# Side-chain replacements in a minibinder against an ArsR domain protein

The target was a bacterial regulatory protein of the ArsR domain family, from a mine drainage metagenome.

Target sequence: MLIVVDMMAGAKVELGLVPRLERLTGEDASCCVPEYRALSREVTHAQGFSRALTRARALSDRSRMTAVILLRRRPELCACEIQAVLGVSHATVSHHMRILSKAGIVQGRRKGKWMYYRLASAAGVDIP

Starting minibinder: MTIDEIADELIREALDGYEEAEREAEENDGVSEEALEEFAEHRVESIIRRLIRSIVEEKRSSQ

Modelled complex:
């Protein structure tokens, strides 16, 4: 369904909802667009789907995955440490960490002059 | 399992897989940055597909 495809467009995922629903149901969906449109609404309005999608999109970047993996190994890192590993500018680190923070994957805190980051508790990525 | 719990599991699997790919790239000078970028994108696609499938299957079994 187009609504689900639109929700996925940021990740460049071509789902082709109608063919996928046909595979899941074993039915020809070409004549049943209203049923598939209703199913797409159920998926997109399911509790937690929008939040889960936002978290998945935030990880659709090599640098952001690396940053999260670093924080899984070391509970808290300063922006300078993350910058050193990624080999990018301070502005680029701030950009990436803002995206992860808005998605609820990391939390930032100021300690004196410096920004420090940690995995958000209960975010599902702070597991071993 | 809630949708958030399913997503947490899928995200953890994607991070574990990407971490292993990075480790292998360091051990084998032959894995390019483009290959790692493709791994990251593919893992996210997998999360989205599996999440949708889980929601659809749950809805069908409860209907």
């Amino acid at each position: 369904m187009l609504i689900v495809v639109d929700m996925m467009a940021g990740a460049k995922v071509e789902l082709g909802l109608v063919p996928r629903l046909e595979r899941l149901t074993g039915e020809d969906a070409s004549c049943c667009v209203p049923e598939y449109r209703a199913l797409s609404r159920e998926v997109t309005h399911a509790q937690g789907f929008s939040r889960a999608l936002t978290r998945a999109r935030a990880l659709s970047d090599r640098s952001r995955m690396t940053a999260v993996i670093l924080l899984r190994r070391r509970p808290e890192l300063c922006a300078c440490e993350i910058q050193a590993v990624l080999g990018v500018s301070h502005a680029t680190v701030s950009h990436h960490m803002r995206i992860l923070s808005k998605a609820g994957i990391v939390q930032g805190r100021r300690k004196g002059k410096w920004m420090y980051y940690r995995l958000a508790s209960a975010a599902g990525v702070d597991i071993p | 399992m809630t949708i958030d719990e399913i997503a947490d599991e899928l995200i953890r699997e994607a991070l574990d897989g990407y971490e292993e790919a990075e480790r292998e790239a360091e051990e084998n000078d032959g894995v390019s940055e483009e290959a790692l970028e493709e791994f990251a994108e593919h893992r996210v696609e997998s999360i989205i597909r599996r999440l949708i499938r889980s929601i659809v299957e749950e809805k069908r079994s409860s209907q």

All structures and effects on binding described here were predicted by computer, and none was measured.

## Step 1: E19L

The E19L variant showed a loss of predicted affinity. Glu19, in the binder's first helix, had rested against target Ile69 and formed a salt bridge with target Arg73. With leucine, the binder could not be placed reliably. Leucine can pack but cannot pair with arginine, so the missing charge was a likely cause.

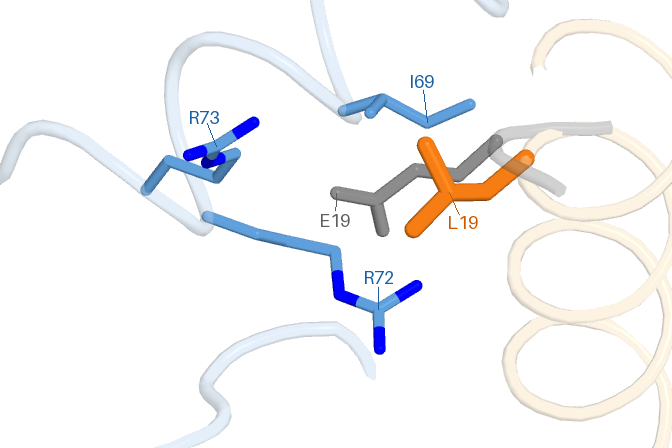
E19L beside target Ile69, Arg72 and Arg73, with the old side chain gray, the new one orange and the target's residues blue. Only one of the repeated predictions is pictured each time, with dashes for its possible hydrogen bonds; the text counts only contacts that most of the models share.

## Step 2: Y18W

Relative to the parent sequence, still the starting design, Y18W was predicted to harm binding. Binder Tyr18, also in the first helix, had lain against target Arg62, Met65 and Ile69. The tryptophan variant had no dependable bound model, perhaps because the double ring was too large for that space.

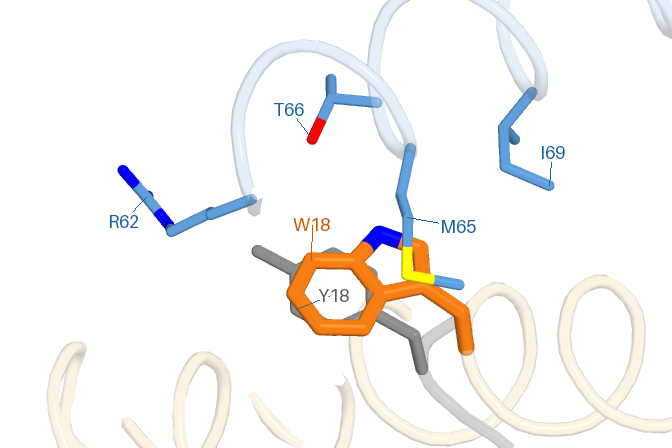
Y18W with target Arg62, Met65, Thr66 and Ile69.

## Step 3: R12V and V44Y

With R12V and V44Y in place, predicted binding was about the same, and the parent sequence was retained. Binder Arg12 had made no consistent contact, and valine only grazed target Arg72, Ile127 and Pro128.

In the second helix, binder Val44 had sat against target Ala56, Leu59 and Ser60. Tyrosine kept Ala56 but otherwise shifted to target Leu53 and Arg57, while binder Arg43 met target Met65. Either replacement could have masked the other's effect.

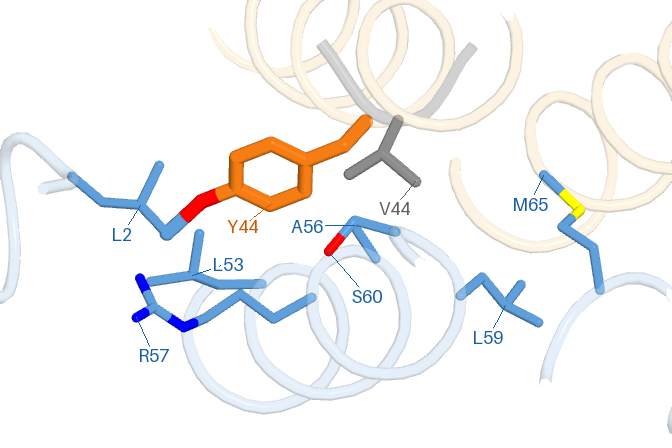
V44Y with target Leu53, Ala56, Arg57, Leu59 and Ser60 among the residues drawn.

## Step 4: E33K and L36W

E33K with L36W left predicted affinity below that of the parent sequence. Binder Glu33 and Leu36, both in the second helix, had leaned on target Arg62, and the variant's position on the target was uncertain. Lysine may have repelled the arginine, or tryptophan may have crowded it; this step could not separate the two.

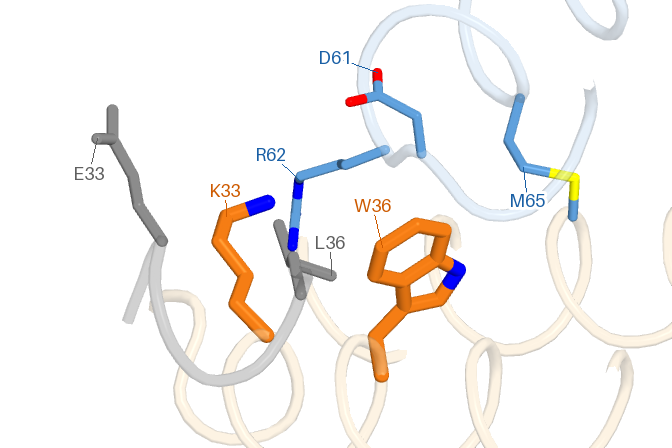
E33K and L36W near target Asp61, Arg62 and Met65.

## Step 5: Y18L

For Y18L, predicted binding fell sharply, and no convincing complex emerged. Leucine is hydrophobic, but it lacks the flat ring that binder Tyr18 had laid against target Arg62, Met65 and Ile69. Together with the tryptophan result, this suggested a site suited to a single aromatic ring.

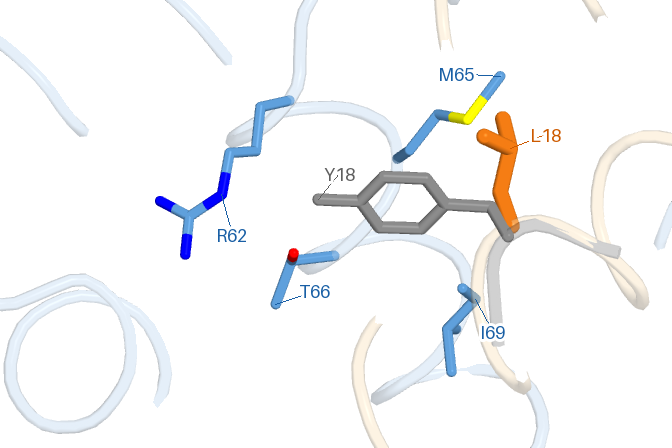
Y18L overlaid on the parent's pose, with target Arg62, Met65, Thr66 and Ile69.

## Step 6: E19R and K59I

The variant carrying E19R and K59I showed a large loss of predicted affinity and could not be positioned with confidence. Binder Lys59 had only brushed target Glu42, whereas binder Glu19 had paired with target Arg73. Turning that attraction into repulsion was the likelier explanation, although K59I was not tested alone.

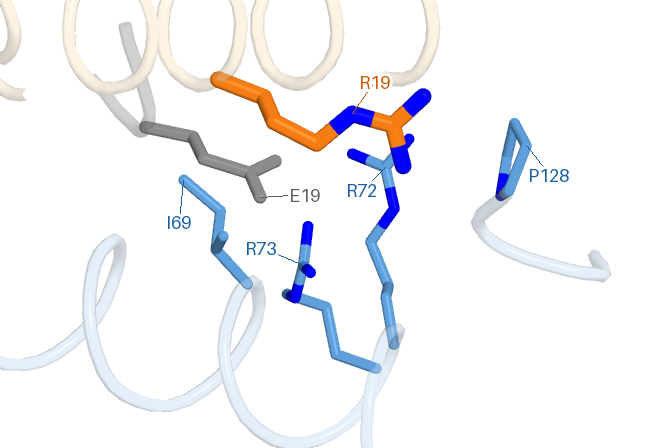
E19R with target Ile69, Arg72, Arg73 and Pro128.

## Step 7: E41R

E41R was predicted to benefit binding, and the variant became the parent sequence. At this second-helix position, both glutamate and arginine made only glancing contact with target Ser60, so the contacts did not explain the gain. One possibility was a better charge balance near target Asp61, which already had binder Glu37 close by.

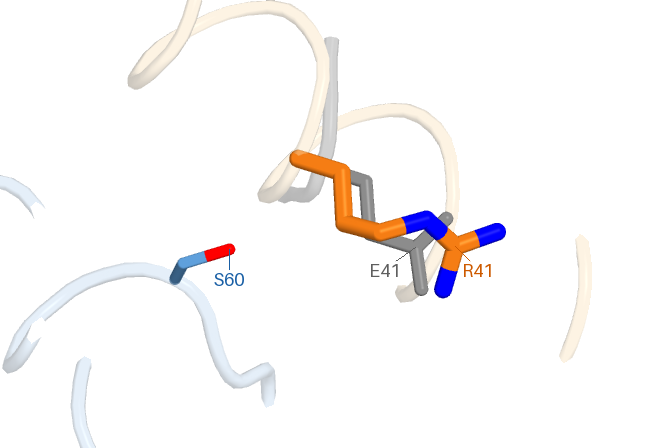
E41R beside target Ser60.

## Step 8: D4A

With D4A in place, predicted binding was weaker than for the parent sequence. Binder Asp4, near the start of the first helix, had formed a salt bridge with target Arg51, and alanine made no lasting contact. Binder Asp8, Leu15 and Ile52 also lost their packing against target Gly124, Val125 and Val43, respectively. The charge pair may therefore have helped seat the whole binder.

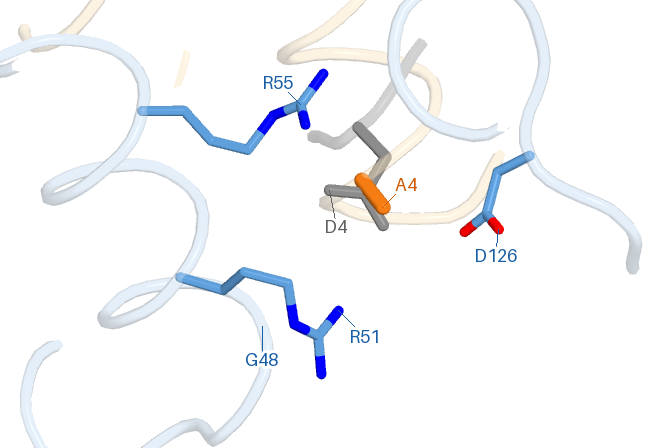
D4A with target Gly48, Arg51, Arg55 and Asp126.

## Step 9: D8S

D8S improved predicted affinity and was carried forward alongside E41R. Binder Asp8, one turn beyond Asp4, had formed a salt bridge with target Arg55 and touched target Gly124. Serine made a hydrogen bond to Arg55 instead.

Binder Arg12 gained packing against target Pro128, and binder Glu19 added a salt bridge to target Arg72, although binder Leu15 left target Val125. A small, neutral side chain may have let the helix settle more favorably, outweighing the charge pair it gave up.

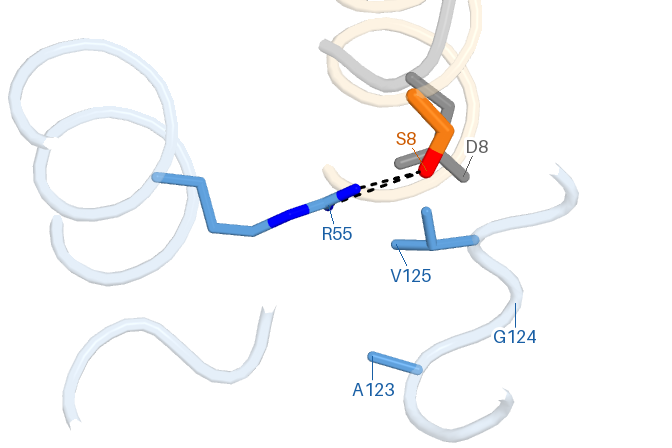
D8S with target Arg55, Ala123, Gly124 and Val125.

## Step 10: R12Y and I52Y

For R12Y with I52Y, predicted binding dropped steeply, leaving no trustworthy bound arrangement. In the parent sequence, binder Arg12 had touched target Pro128 and hydrogen-bonded to the backbone of target Asp126. Binder Ile52, in the second helix, had fitted against target Val43 and Phe49. Tyrosine may have overfilled that hydrophobic patch or been a poor substitute for the arginine, and neither replacement could be singled out.

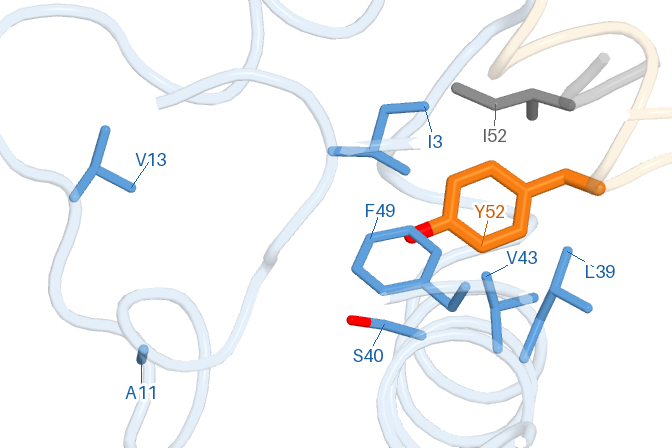
I52Y with target Leu39, Ser40, Val43 and Phe49 among the residues drawn.

## Step 11: A7L

The A7L variant suffered a large loss of predicted affinity. Binder Ala7, in the first helix, had sat against target Ala52, and the leucine variant found no reliable placement. Two facing alanines let helices approach closely, so there was probably little room for a larger side chain.

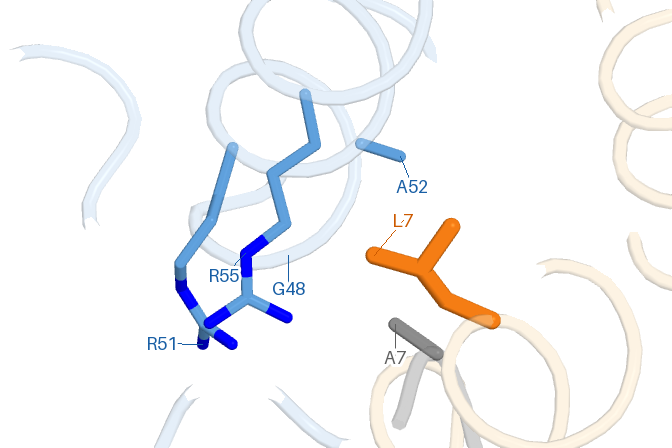
A7L with target Gly48, Arg51, Ala52 and Arg55.

## Step 12: A14E

A14E was predicted to be strongly detrimental relative to the parent sequence. Binder Ala14, midway along the first helix, had just reached target Met65, while glutamate found no stable partner.

Binder Tyr18 and Glu33 both lost contact with target Arg62, including the Glu33 salt bridge. Binder Leu51 gained packing against target Phe49, but binder Arg23 came close to the like-charged target Arg73. An unpaired charge beside a hydrophobic surface may have disturbed the surrounding fit.

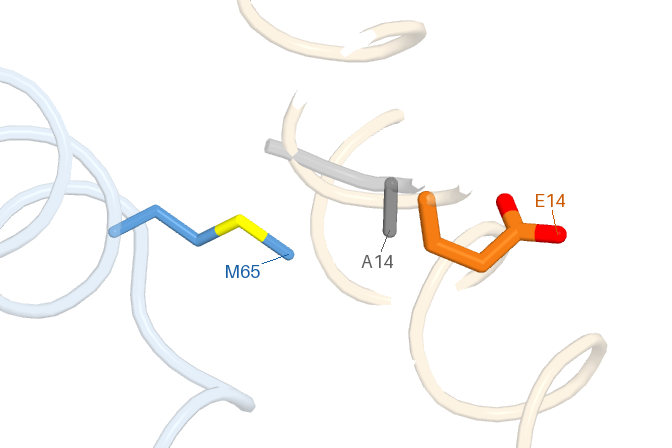
A14E beside target Met65.

## Step 13: Y18F and E22L

With Y18F and E22L in place, predicted binding was stronger, and both replacements joined the parent sequence. Binder Phe18 kept the tyrosine's contacts with target Arg62, Met65 and Ile69, consistent with the ring mattering more than its hydroxyl.

One turn along, binder Glu22 had hydrogen-bonded to target Thr66, whereas leucine lightly touched Thr66 and Ile69. Binder Leu15 gained packing against target Met65, and binder Ala40 against target Asp61. A more hydrophobic face may have suited this region, but the credit belonged to the pair.

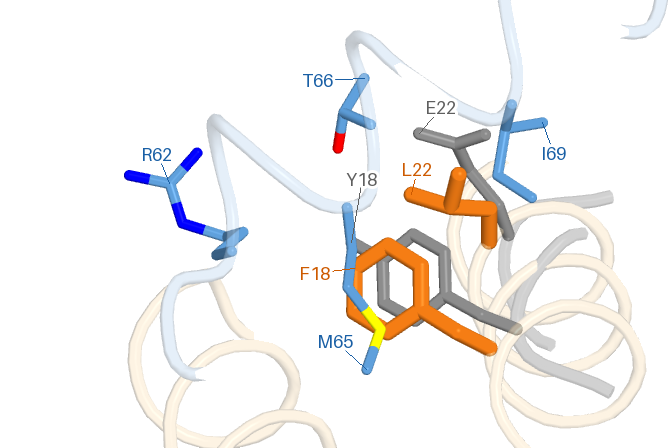
Y18F and E22L with target Arg62, Met65, Thr66 and Ile69.

## Step 14: V44Y

On its own, V44Y left predicted affinity far below that of the parent sequence. Tyrosine kept the valine's contacts with target Ala56 and Ser60 and gave up Leu59. It also reached target Leu53 and Arg57, forming a hydrogen bond to the latter. Binder Arg43 and Ile47 gained packing against target Met65 and Ala56, but binder Leu15 and Ile55 lost target Met65 and Ala46, respectively.

The ring may have shifted the binder at the expense of existing packing. Its neutral showing in step 3 came with R12V and an earlier parent, so its cost seemed to depend on context.

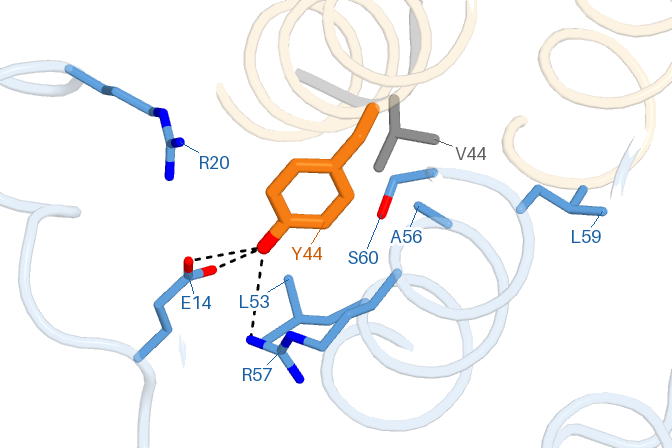
V44Y with target Leu53, Ala56, Arg57, Leu59 and Ser60 among the residues drawn.

## Step 15: A7V

For A7V, predicted binding was sharply down. Valine still touched target Ala52, and binder Leu51 gained contact with target Phe49, so the contacts alone did not account for the drop. As with leucine, extra bulk was a plausible cause, and valine is also less favorable in a helix than alanine.

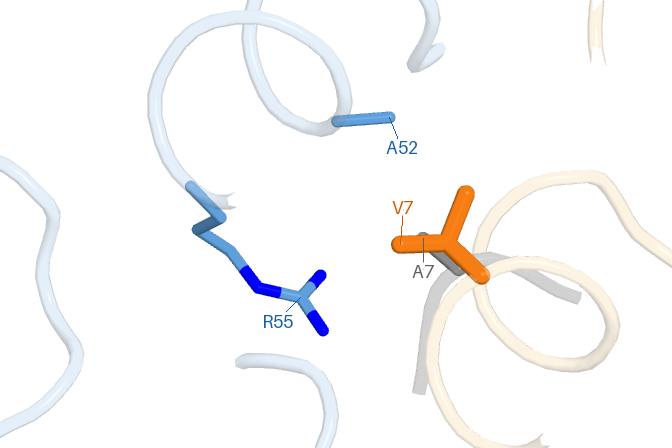
A7V with target Ala52 and Arg55.

## Step 16: R41E

The R41E variant, which restored the original glutamate, showed a large loss of predicted affinity. Binder Arg41 had skimmed target Met1 and Ser60, and glutamate skimmed only Ser60. Nearby, binder Glu37 lost its salt bridge to target Arg62, and binder Ala40 lost contact with target Asp61. This agreed with step 7 and suggested that the arginine acted indirectly, by supporting its neighbors.

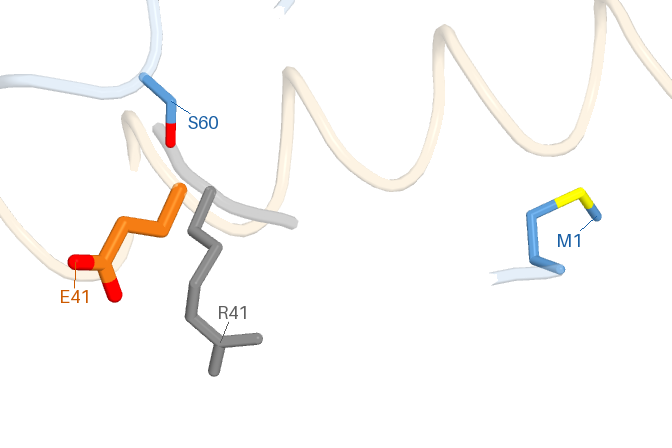
R41E with target Met1 and Ser60.

## Step 17: I11Q

Relative to the parent sequence, I11Q was predicted to be very harmful to binding. Binder Ile11, in the first helix, had nestled against target Arg55 and Leu59, and glutamine kept only Leu59. The hydrogen bond from binder Ser8 to target Arg55 disappeared, as did the packing of binder Ile3 and Ala40 against target Ala46 and Asp61, respectively. A polar amide was probably a poor substitute for isoleucine's hydrophobic surface.

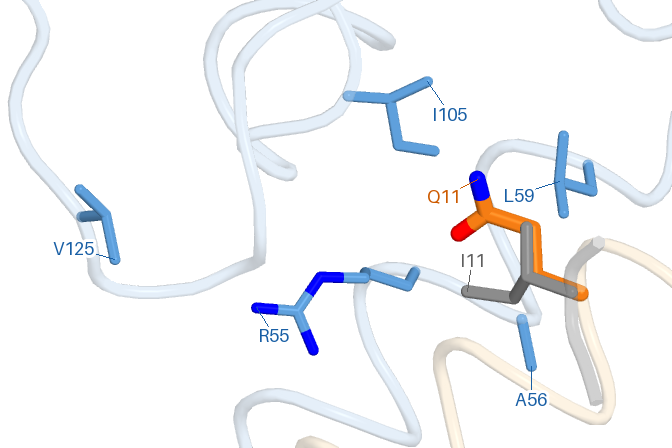
I11Q with target Arg55, Ala56, Leu59, Ile105 and Val125.

## Step 18: E19I

With E19I in place, predicted binding was far weaker, and the complex could not be modelled confidently. Binder Glu19 had by then bridged both target Arg72 and Arg73 while resting against Ile69. Every variant that removed this glutamate fared worse, which pointed to a need for its negative charge.

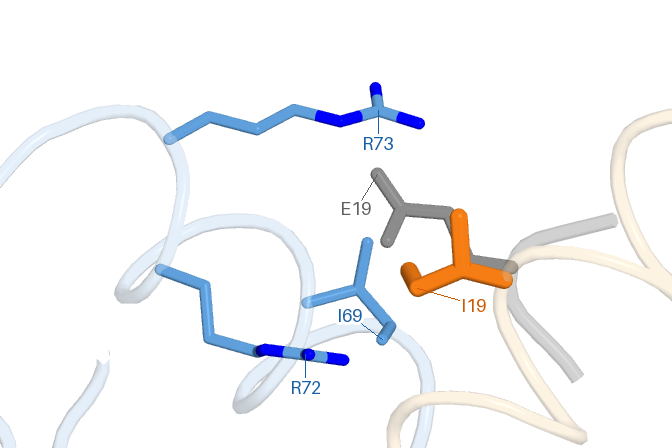
E19I overlaid on the parent's pose, with target Ile69, Arg72 and Arg73.

## The resulting design

The best design was the one reached in step 13, carrying D8S, Y18F, E22L and E41R. Its interface was modelled with confidence, and its predicted binding was far better than that of the starting design.

Final minibinder: MTIDEIASELIREALDGFEEALREAEENDGVSEEALEEFARHRVESIIRRLIRSIVEEKRSSQ

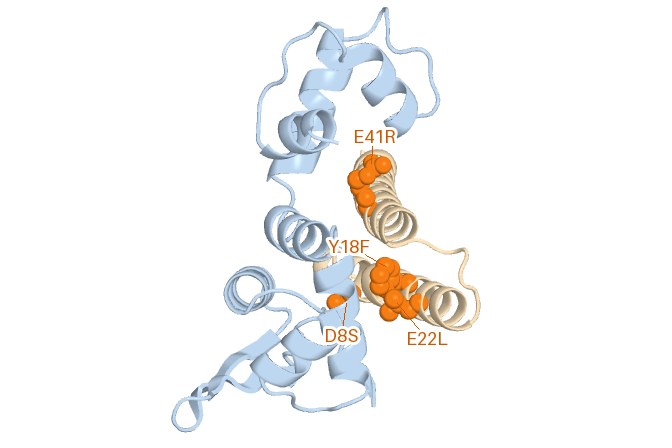
The final complex, with the target pale blue, the binder pale orange and the side chains that differ from the start as orange spheres.

## What the target wants from a binder

The predictions favored acidic side chains facing several of the target's arginines: binder Asp4 against Arg51, and binder Glu19 against Arg72 and Arg73. In the final model, binder Asp16 also paired with target Arg72, and binder Glu33 and Glu37 with target Arg62, though none of these was tested alone. Target Arg55 was the exception, where serine at binder position 8 was preferred to aspartate. Position 41 favored arginine over glutamate despite little direct contact.

Between the charges, the predictions favored closely fitted hydrophobic residues. These were alanine at binder position 7 against target Ala52, isoleucine at 11 against target Arg55 and Leu59, and a compact valine at 44 against target Ala56, Leu59 and Ser60. Position 18 did best with a single aromatic ring against target Arg62, Met65 and Ile69, particularly phenylalanine accompanied by leucine at 22. Binder Ile52 and Ile55 covered target Val43 and Phe49, although their individual contributions were not established.

The predictions argued against removing the negative charge at binder positions 4 or 19, enlarging 7, making 11 polar, placing glutamate at 14, or using leucine or tryptophan at 18. Tyrosine at 44 was neutral at best, despite the new contacts it made.